User: Which surface of ribosome-binding factor A, from a Thermoprotei archaeon, does this nanobody cover?

Target: MEEAVAALLNALNEYLKVQGPRIISVLEITGQDRIRIEVRALYRYFEPTENFEKVSDVLREIIDKKLHGGLEKYGINLVAENDTLSLEVSKNYVKKLLNNLSSF

Nanobody: EVQLVESGGGQVETGGSLRLSCQASGSISSIVFMAWFRQRPGKEREFVATIFIALDDITYGSSVKGRFTISRDNAKSTVYLQMNSLKPEDTAVYYCYARTLRGTSWGQGTQVTVSS

Backbone model:
Amino acid sequence: MEEAVAALLNALNEYLKVQGPRIISVLEITGQDRIRIEVRALYRYFEPTENFEKVSDVLREIIDKKLHGGLEKYGINLVAENDTLSLEVSKNYVKKLLNNLSSF
Amino acid sequence: EVQLVESGGGQVETGGSLRLSCQASGSISSIVFMAWFRQRPGKEREFVATIFIALDDITYGSSVKGRFTISRDNAKSTVYLQMNSLKPEDTAVYYCYARTLRGTSWGQGTQVTVSS
């Protein structure tokens, strides 16, 4: 897995550890099976590395080097519209993440 | 598709200032980030500054940090590079760059010459 993809997934997963239960509840109520998470929301969950000081550094690397295939393997897509960049994430991804946290 | 038009280049003495402009047109709502690059004589094209649109997040190359400022005017779809305390080493062709999820666009470049 490319370092930039791993760094972004780590930030996403930390966000989902906190927000995932609410997200699942909303998706169940609305009948939707995907949600868009603005990358701005990942800022406080991002852990800097030697090569990536901030979320924007990671996102530029992924976009410039066309590494988004590493996200698509998990059903995660970048979506750019209306001056906003988001990760579109499946309900299954969120459920799988939360189930792993509840394992004994 | 995105088109970029640079302006503001020219000749200036050491210690002087210039302001470069880059006006974007076309599919401008699809732009994820814009940047300035430069190519100094006999050198490879190098990164100068970038602005990530969705985050209003700015990064500078180490050689220009503190002297150059990138900014944008949302109403005009224009990105600026304010260059202060210019040195002969800043002599280069400056290129505007725009990145979308689908591709890249480059401007034609504008010459900046800093005389001693």
């Amino acid at each position: 897995m490319e370092e930039a993809v791993a760094a972004l997934l780590n930030a996403l997963n930390e966000y989902l550890k906190v927000q995932g239960p609410r997200i699942i509840s909303v998706l169940e109520i609305t009948g939707q099976d995907r949600i868009r998470i603005e990358v701005r929301a990942l800022y406080r969950y991002f852990e800097p590395t030697e090569n990536f000081e901030k979320v924007s550094d990671v996102l530029r690397e992924i976009i410039d080097k066309k590494l988004h295939g590493g996200l698509e393997k998990y059903g995660i897509n970048l979506v750019a519209e209306n001056d906003t960049l988001s990760l579109e994430v499946s309900k299954n991804y969120v459920k799988k993440l939360l189930n792993n946290l509840s394992s004994f | 598709e995105v088109q970029l038009v640079e302006s503001g280049g020219g000749q200036v003495e050491t210690g002087g200032s210039l302001r470069l402009s880059c006006q974007a047109s076309g599919s401008i709502s699809s732009i994820v980030f814009m940047a300035w690059f430069r190519q100094r004589p006999g050198k490879e094209r190098e990164f100068v500054a970038t602005i990530f649109i969705a985050l209003d997040d700015i990064t500078y190359g180490s050689s220009v940090k503190g002297r150059f400022t990138i900014s944008r005017d949302n109403a005009k779809s224009t990105v600026y590079l304010q260059m202060n305390s210019l040195k002969p080493e800043d002599t280069a062709v400056y290129y505007c760059y725009a990145r979308t999820l689908r591709g890249t666009s480059w401007g034609q470049g504008t010459q900046v010459t800093v005389s001693s």

Reply: It covers helices carrying target R40, Y43, S56, R60, I63 and D64, plus neighboring strands and loops, including L78 through L85. Numbering is sequential along each chain, with no antibody scheme. All structures and binding effects here are computed, not measured.

User: Is binding better after V32I+L55R in the nanobody?

Reply: No, it's predicted to be worse. Binder V32 in CDR1 rests against target I63, and L55 in CDR2 against target V39, R40, Y43 and S56. The mutant has no reliable pose. Arginine may be repelled by target R40, but neither mutation is isolated.

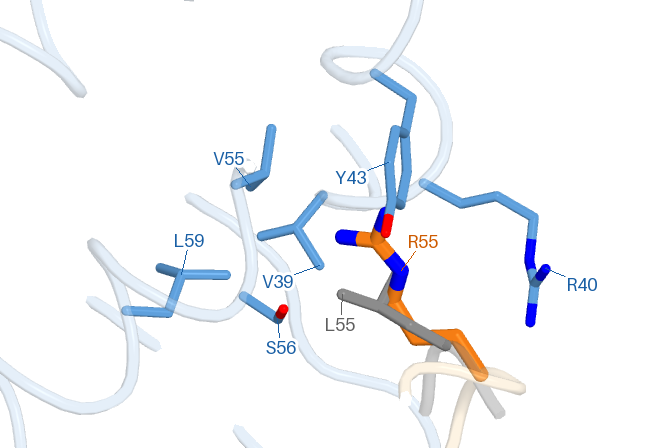
L55R overlaid on the earlier pose near target V39, R40 and Y43, with the old side chain gray, the new one orange and target residues blue. Here and below, any dashes link polar atoms that lie close in one sampled model; the text follows the consensus of the predictions, so the two can differ.

User: Does the F33A mutant bind more tightly than the starting design?

Reply: No, less tightly, by prediction. The CDR1 ring lies against target R60. Alanine probably leaves too little surface for that long side chain, though the mutant's placement is uncertain.

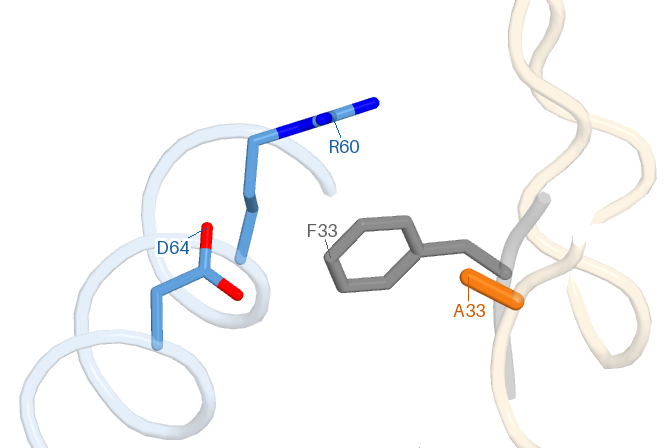
F33A beside target R60 and D64.

User: I'm thinking about F52R+Y97I. Worth it?

Reply: Probably not; binding is predicted to fall. Binder F52 in CDR2 nestles among target S56, L59, R60 and L85, while Y97 in CDR3 only grazes target D64. Burying a positive charge beside R60 could be costly, but with two mutations and no dependable pose, that remains an inference.

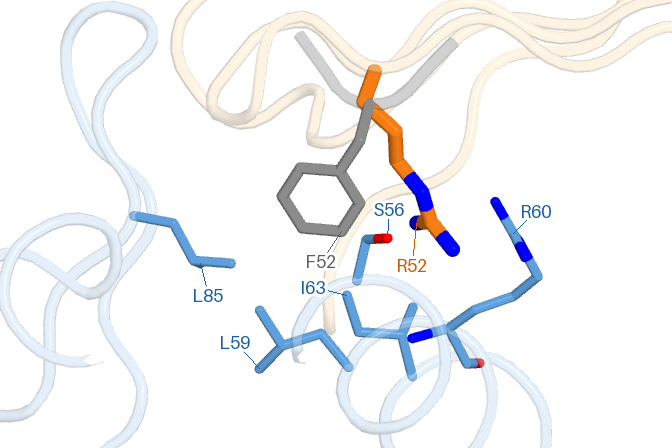
F52R among target S56, L59, R60, I63 and L85.

User: Does L101A improve binding?

Reply: No, predicted binding is worse. This CDR3 leucine covers a hydrophobic patch of target I63, L78, V79 and A80. The mutant can't be placed with confidence, but alanine is presumably too short to span the patch.

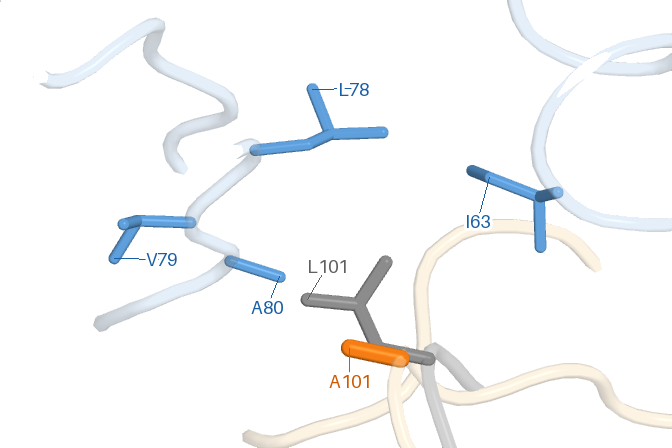
L101A with target I63, L78, V79 and A80.

User: Does F33Y bind more tightly?

Reply: Yes, it's predicted to, and it becomes the working design. The ring still meets target R60, and its new hydroxyl hydrogen-bonds to target D64. That bond seems to outweigh the contacts lost by binder F52, I53 and L55 with target L85, D83 and S56, respectively.

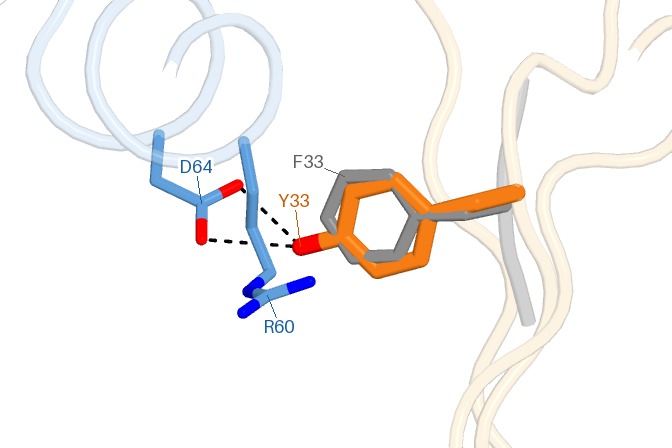
F33Y beside target R60 and D64.

User: Is I58T worth adding?

Reply: Not for binding; little change is expected, so it's left out. This CDR2 position hydrogen-bonds to target K54 through its backbone, which threonine does too.

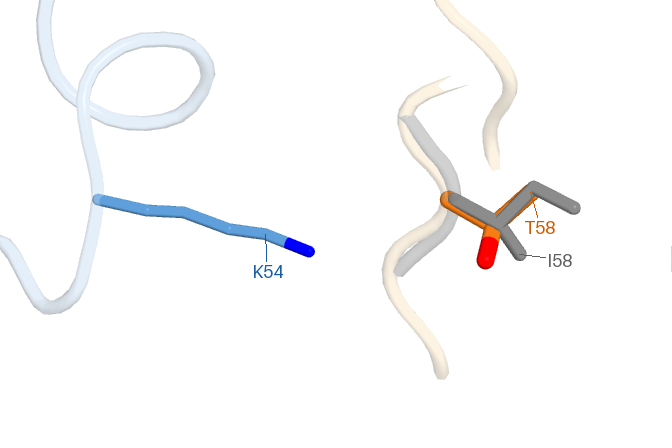
I58T near target K54.

User: Is binding better after F52A, or not?

Reply: It's predicted to be far worse. The ring sits against target S56, L59 and R60, and no trustworthy pose emerges without it. Alanine likely leaves a cavity in the middle of the interface.

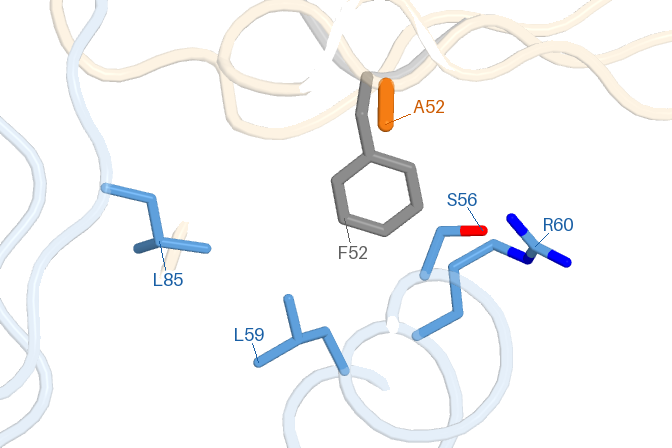
F52A among target S56, L59, R60 and L85.

User: Does A54P+T100L bind more tightly than the working design?

Reply: Yes, modelled binding is tighter, and both are carried forward. In CDR2, proline keeps alanine's backbone hydrogen bond to target R40 and contact with T84, and also reaches L85. Binder position 100 in CDR3 only brushes target I63 either way.

Elsewhere, binder S29 gains a backbone hydrogen bond with target N82, and binder Y33 and F52 settle against target D64 and L85, respectively. Binder V32 loses contact with L85, and I58 its bond to target K54. Proline may stiffen the loop helpfully, but the credit belongs to the pair.

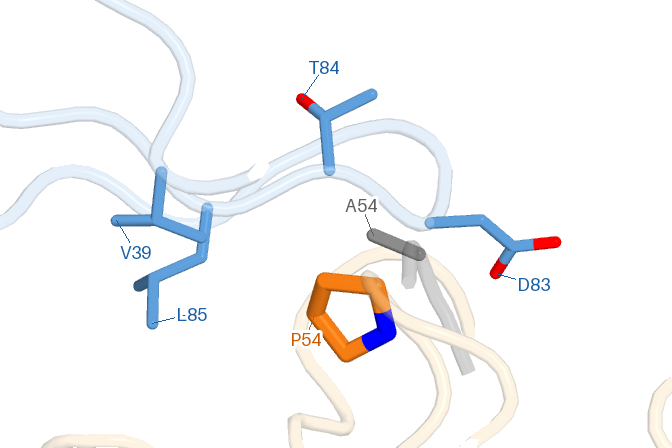
A54P with target V39, D83, T84 and L85.

User: Would D57G be worthwhile?

Reply: Probably not; a large drop in binding is predicted. The CDR2 aspartate touches target K54 and hydrogen-bonds to S56, whereas glycine hardly reaches either. Other contacts rearrange, some gained and some lost, so glycine may also loosen the loop.

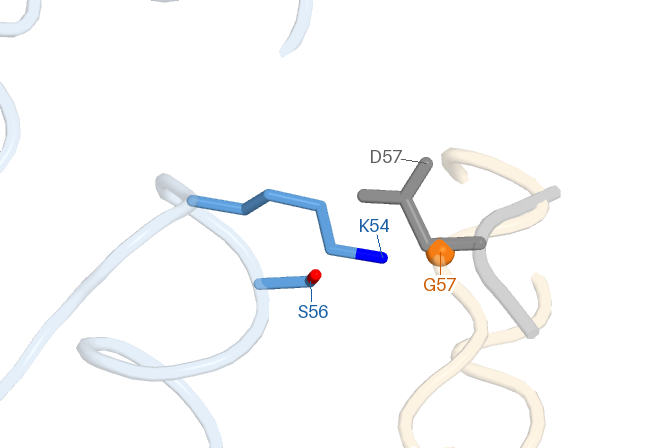
D57G near target K54 and S56.

User: Is binding better with V32M?

Reply: No, it's computed to be worse. Methionine keeps target I63 and adds A80 and L85, while binder F52 and R99 gain contacts with I63. These gains don't explain the decline; confining a long, flexible side chain may carry a cost.

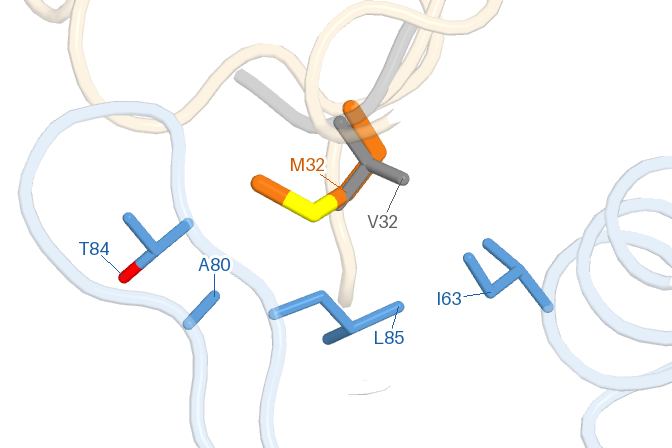
V32M with target I63, A80, T84 and L85.

User: Does T50E hold the target more tightly?

Reply: No, far less tightly in the prediction. The CDR2 threonine skims target R60, while glutamate presses against it and forms a salt bridge. That looks favorable, so the cause is unclear. Stripping water from the carboxylate may cost more than the bridge repays.

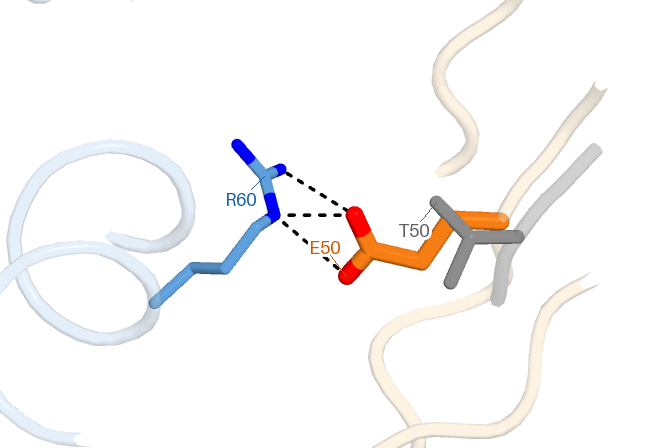
T50E beside target R60.

User: What about L55E? Worth it?

Reply: Probably not; binding is predicted to fall sharply. Leucine contacts target V39, R40 and S56. Glutamate bridges to R40 and touches Y43, but leaves V39 and S56. Binder S29 also loses its bond to target N82, and framework R72 its salt bridge to target D83. This site appears to prefer a hydrophobic side chain, consistent with the earlier mutant containing L55R.

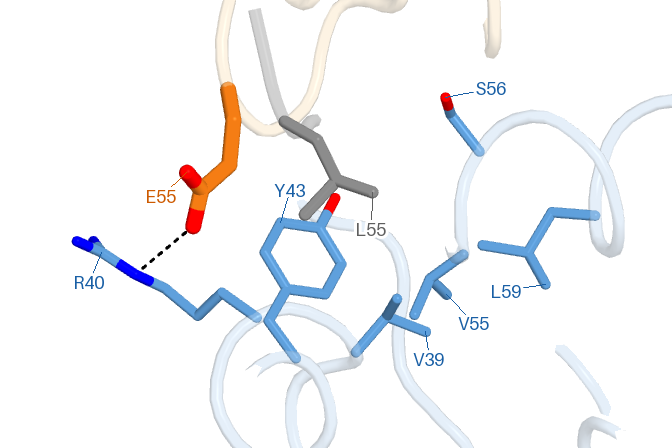
L55E among target V39, R40, Y43 and S56.

User: Is binding better after T104D?

Reply: Better, yes, by prediction, and it joins the working design. Neither side chain at this CDR3 position makes lasting contact with the target, so the contacts offer no explanation.

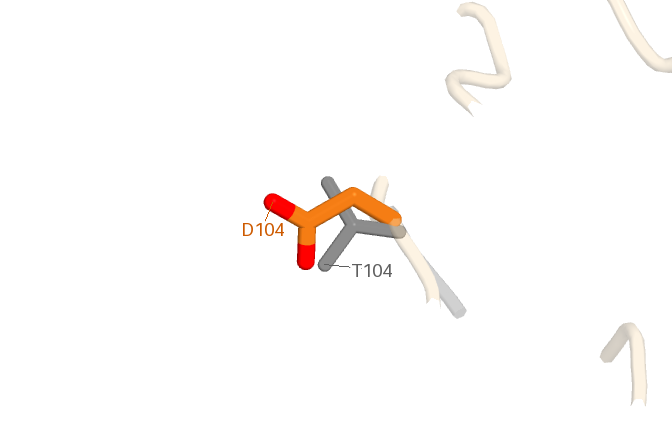
T104D, with no target residue close enough to draw.

User: Does P54R+D57S bind more tightly?

Reply: No, it's expected to bind far less tightly. Arginine keeps the backbone bond to target R40 and bridges to D83, but gives up T84 and L85. Serine keeps the hydrogen bond to target S56, but loses the snug fit there and aspartate's bond to Y43. Binder S29, F52 and I53 lose contacts too. Poorer packing may be responsible, through either mutation or both.

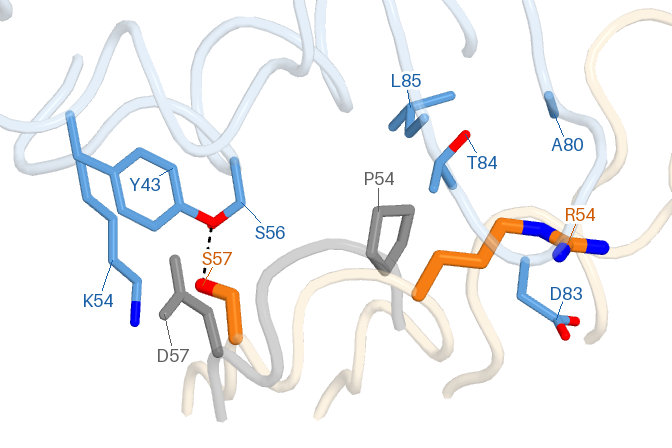
P54R+D57S with target Y43, S56, D83, T84 and L85.

User: Is R102Y worth making?

Reply: Not for binding, which is predicted to stay about the same. The CDR3 arginine has no steady partner. Tyrosine reaches target H68 while binder L55 loses target Y43, perhaps an even trade. The working design keeps arginine.

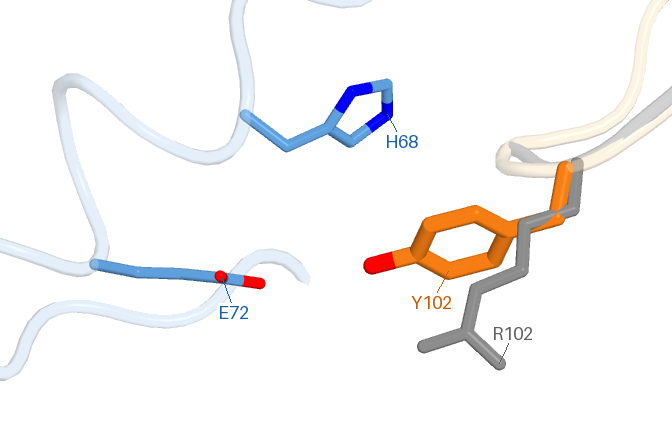
R102Y near target H68 and E72.

User: Is binding better after S30G+I58L, or not?

Reply: It's predicted to be better, and both are kept. Binder position 30 in CDR1 still just grazes target A80, and position 58 retains its backbone bond to target K54. The unchanged contacts don't explain the gain, and neither mutation can be credited alone.

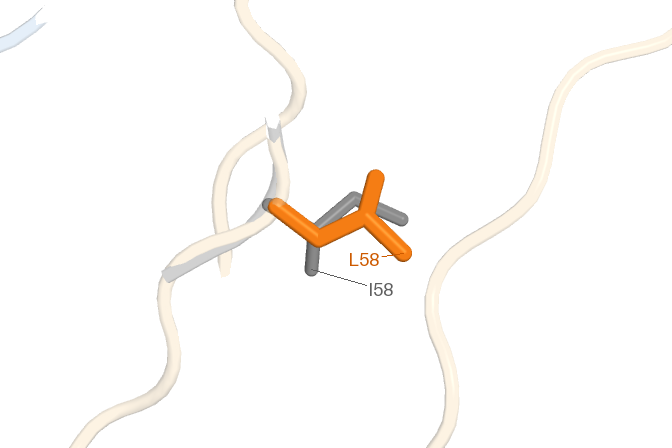
I58L, with no target residue close enough to draw.

User: Which design is best overall?

Reply: The one carrying S30G+F33Y+A54P+I58L+T100L+T104D, which has a confidently modelled interface and is predicted to bind far better than the start.

Its sequence: EVQLVESGGGQVETGGSLRLSCQASGSISGIVYMAWFRQRPGKEREFVATIFIPLDDLTYGSSVKGRFTISRDNAKSTVYLQMNSLKPEDTAVYYCYARLLRGDSWGQGTQVTVSS

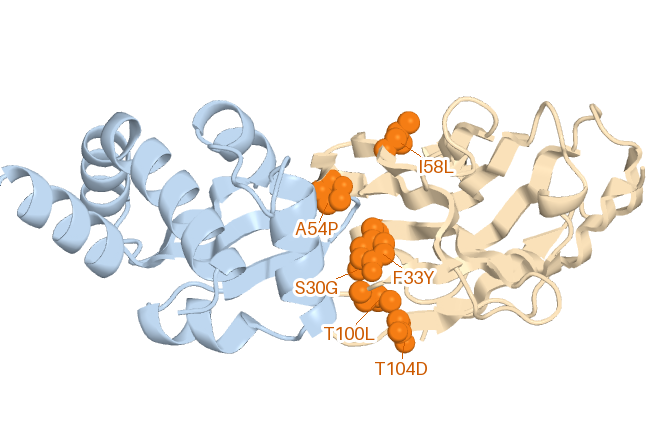
The whole final complex, with the target pale blue, the binder pale orange and side chains that differ from the start as orange spheres.

User: What does this target want from a binder?

Reply: The predictions favor a hydrophobic core: binder F52 against target L59, R60 and L85, binder L55 against target V39, R40 and Y43, and binder L101 over target I63 and L78 through A80. Around it, they favor well-placed polar groups, with binder Y33 hydrogen-bonding to target D64 and binder D57 engaging target K54 and S56. Binder R99 and R72 form salt bridges to target D64 and D83, respectively, though no mutant tests them. In the binder, P54 with L100 and G30 with L58 are favored as pairs, and D104 alone.

They argue against shrinking binder positions 33, 52, 57 or 101, putting methionine at 32, or placing glutamate at 50 or 55, even where it gains a salt bridge.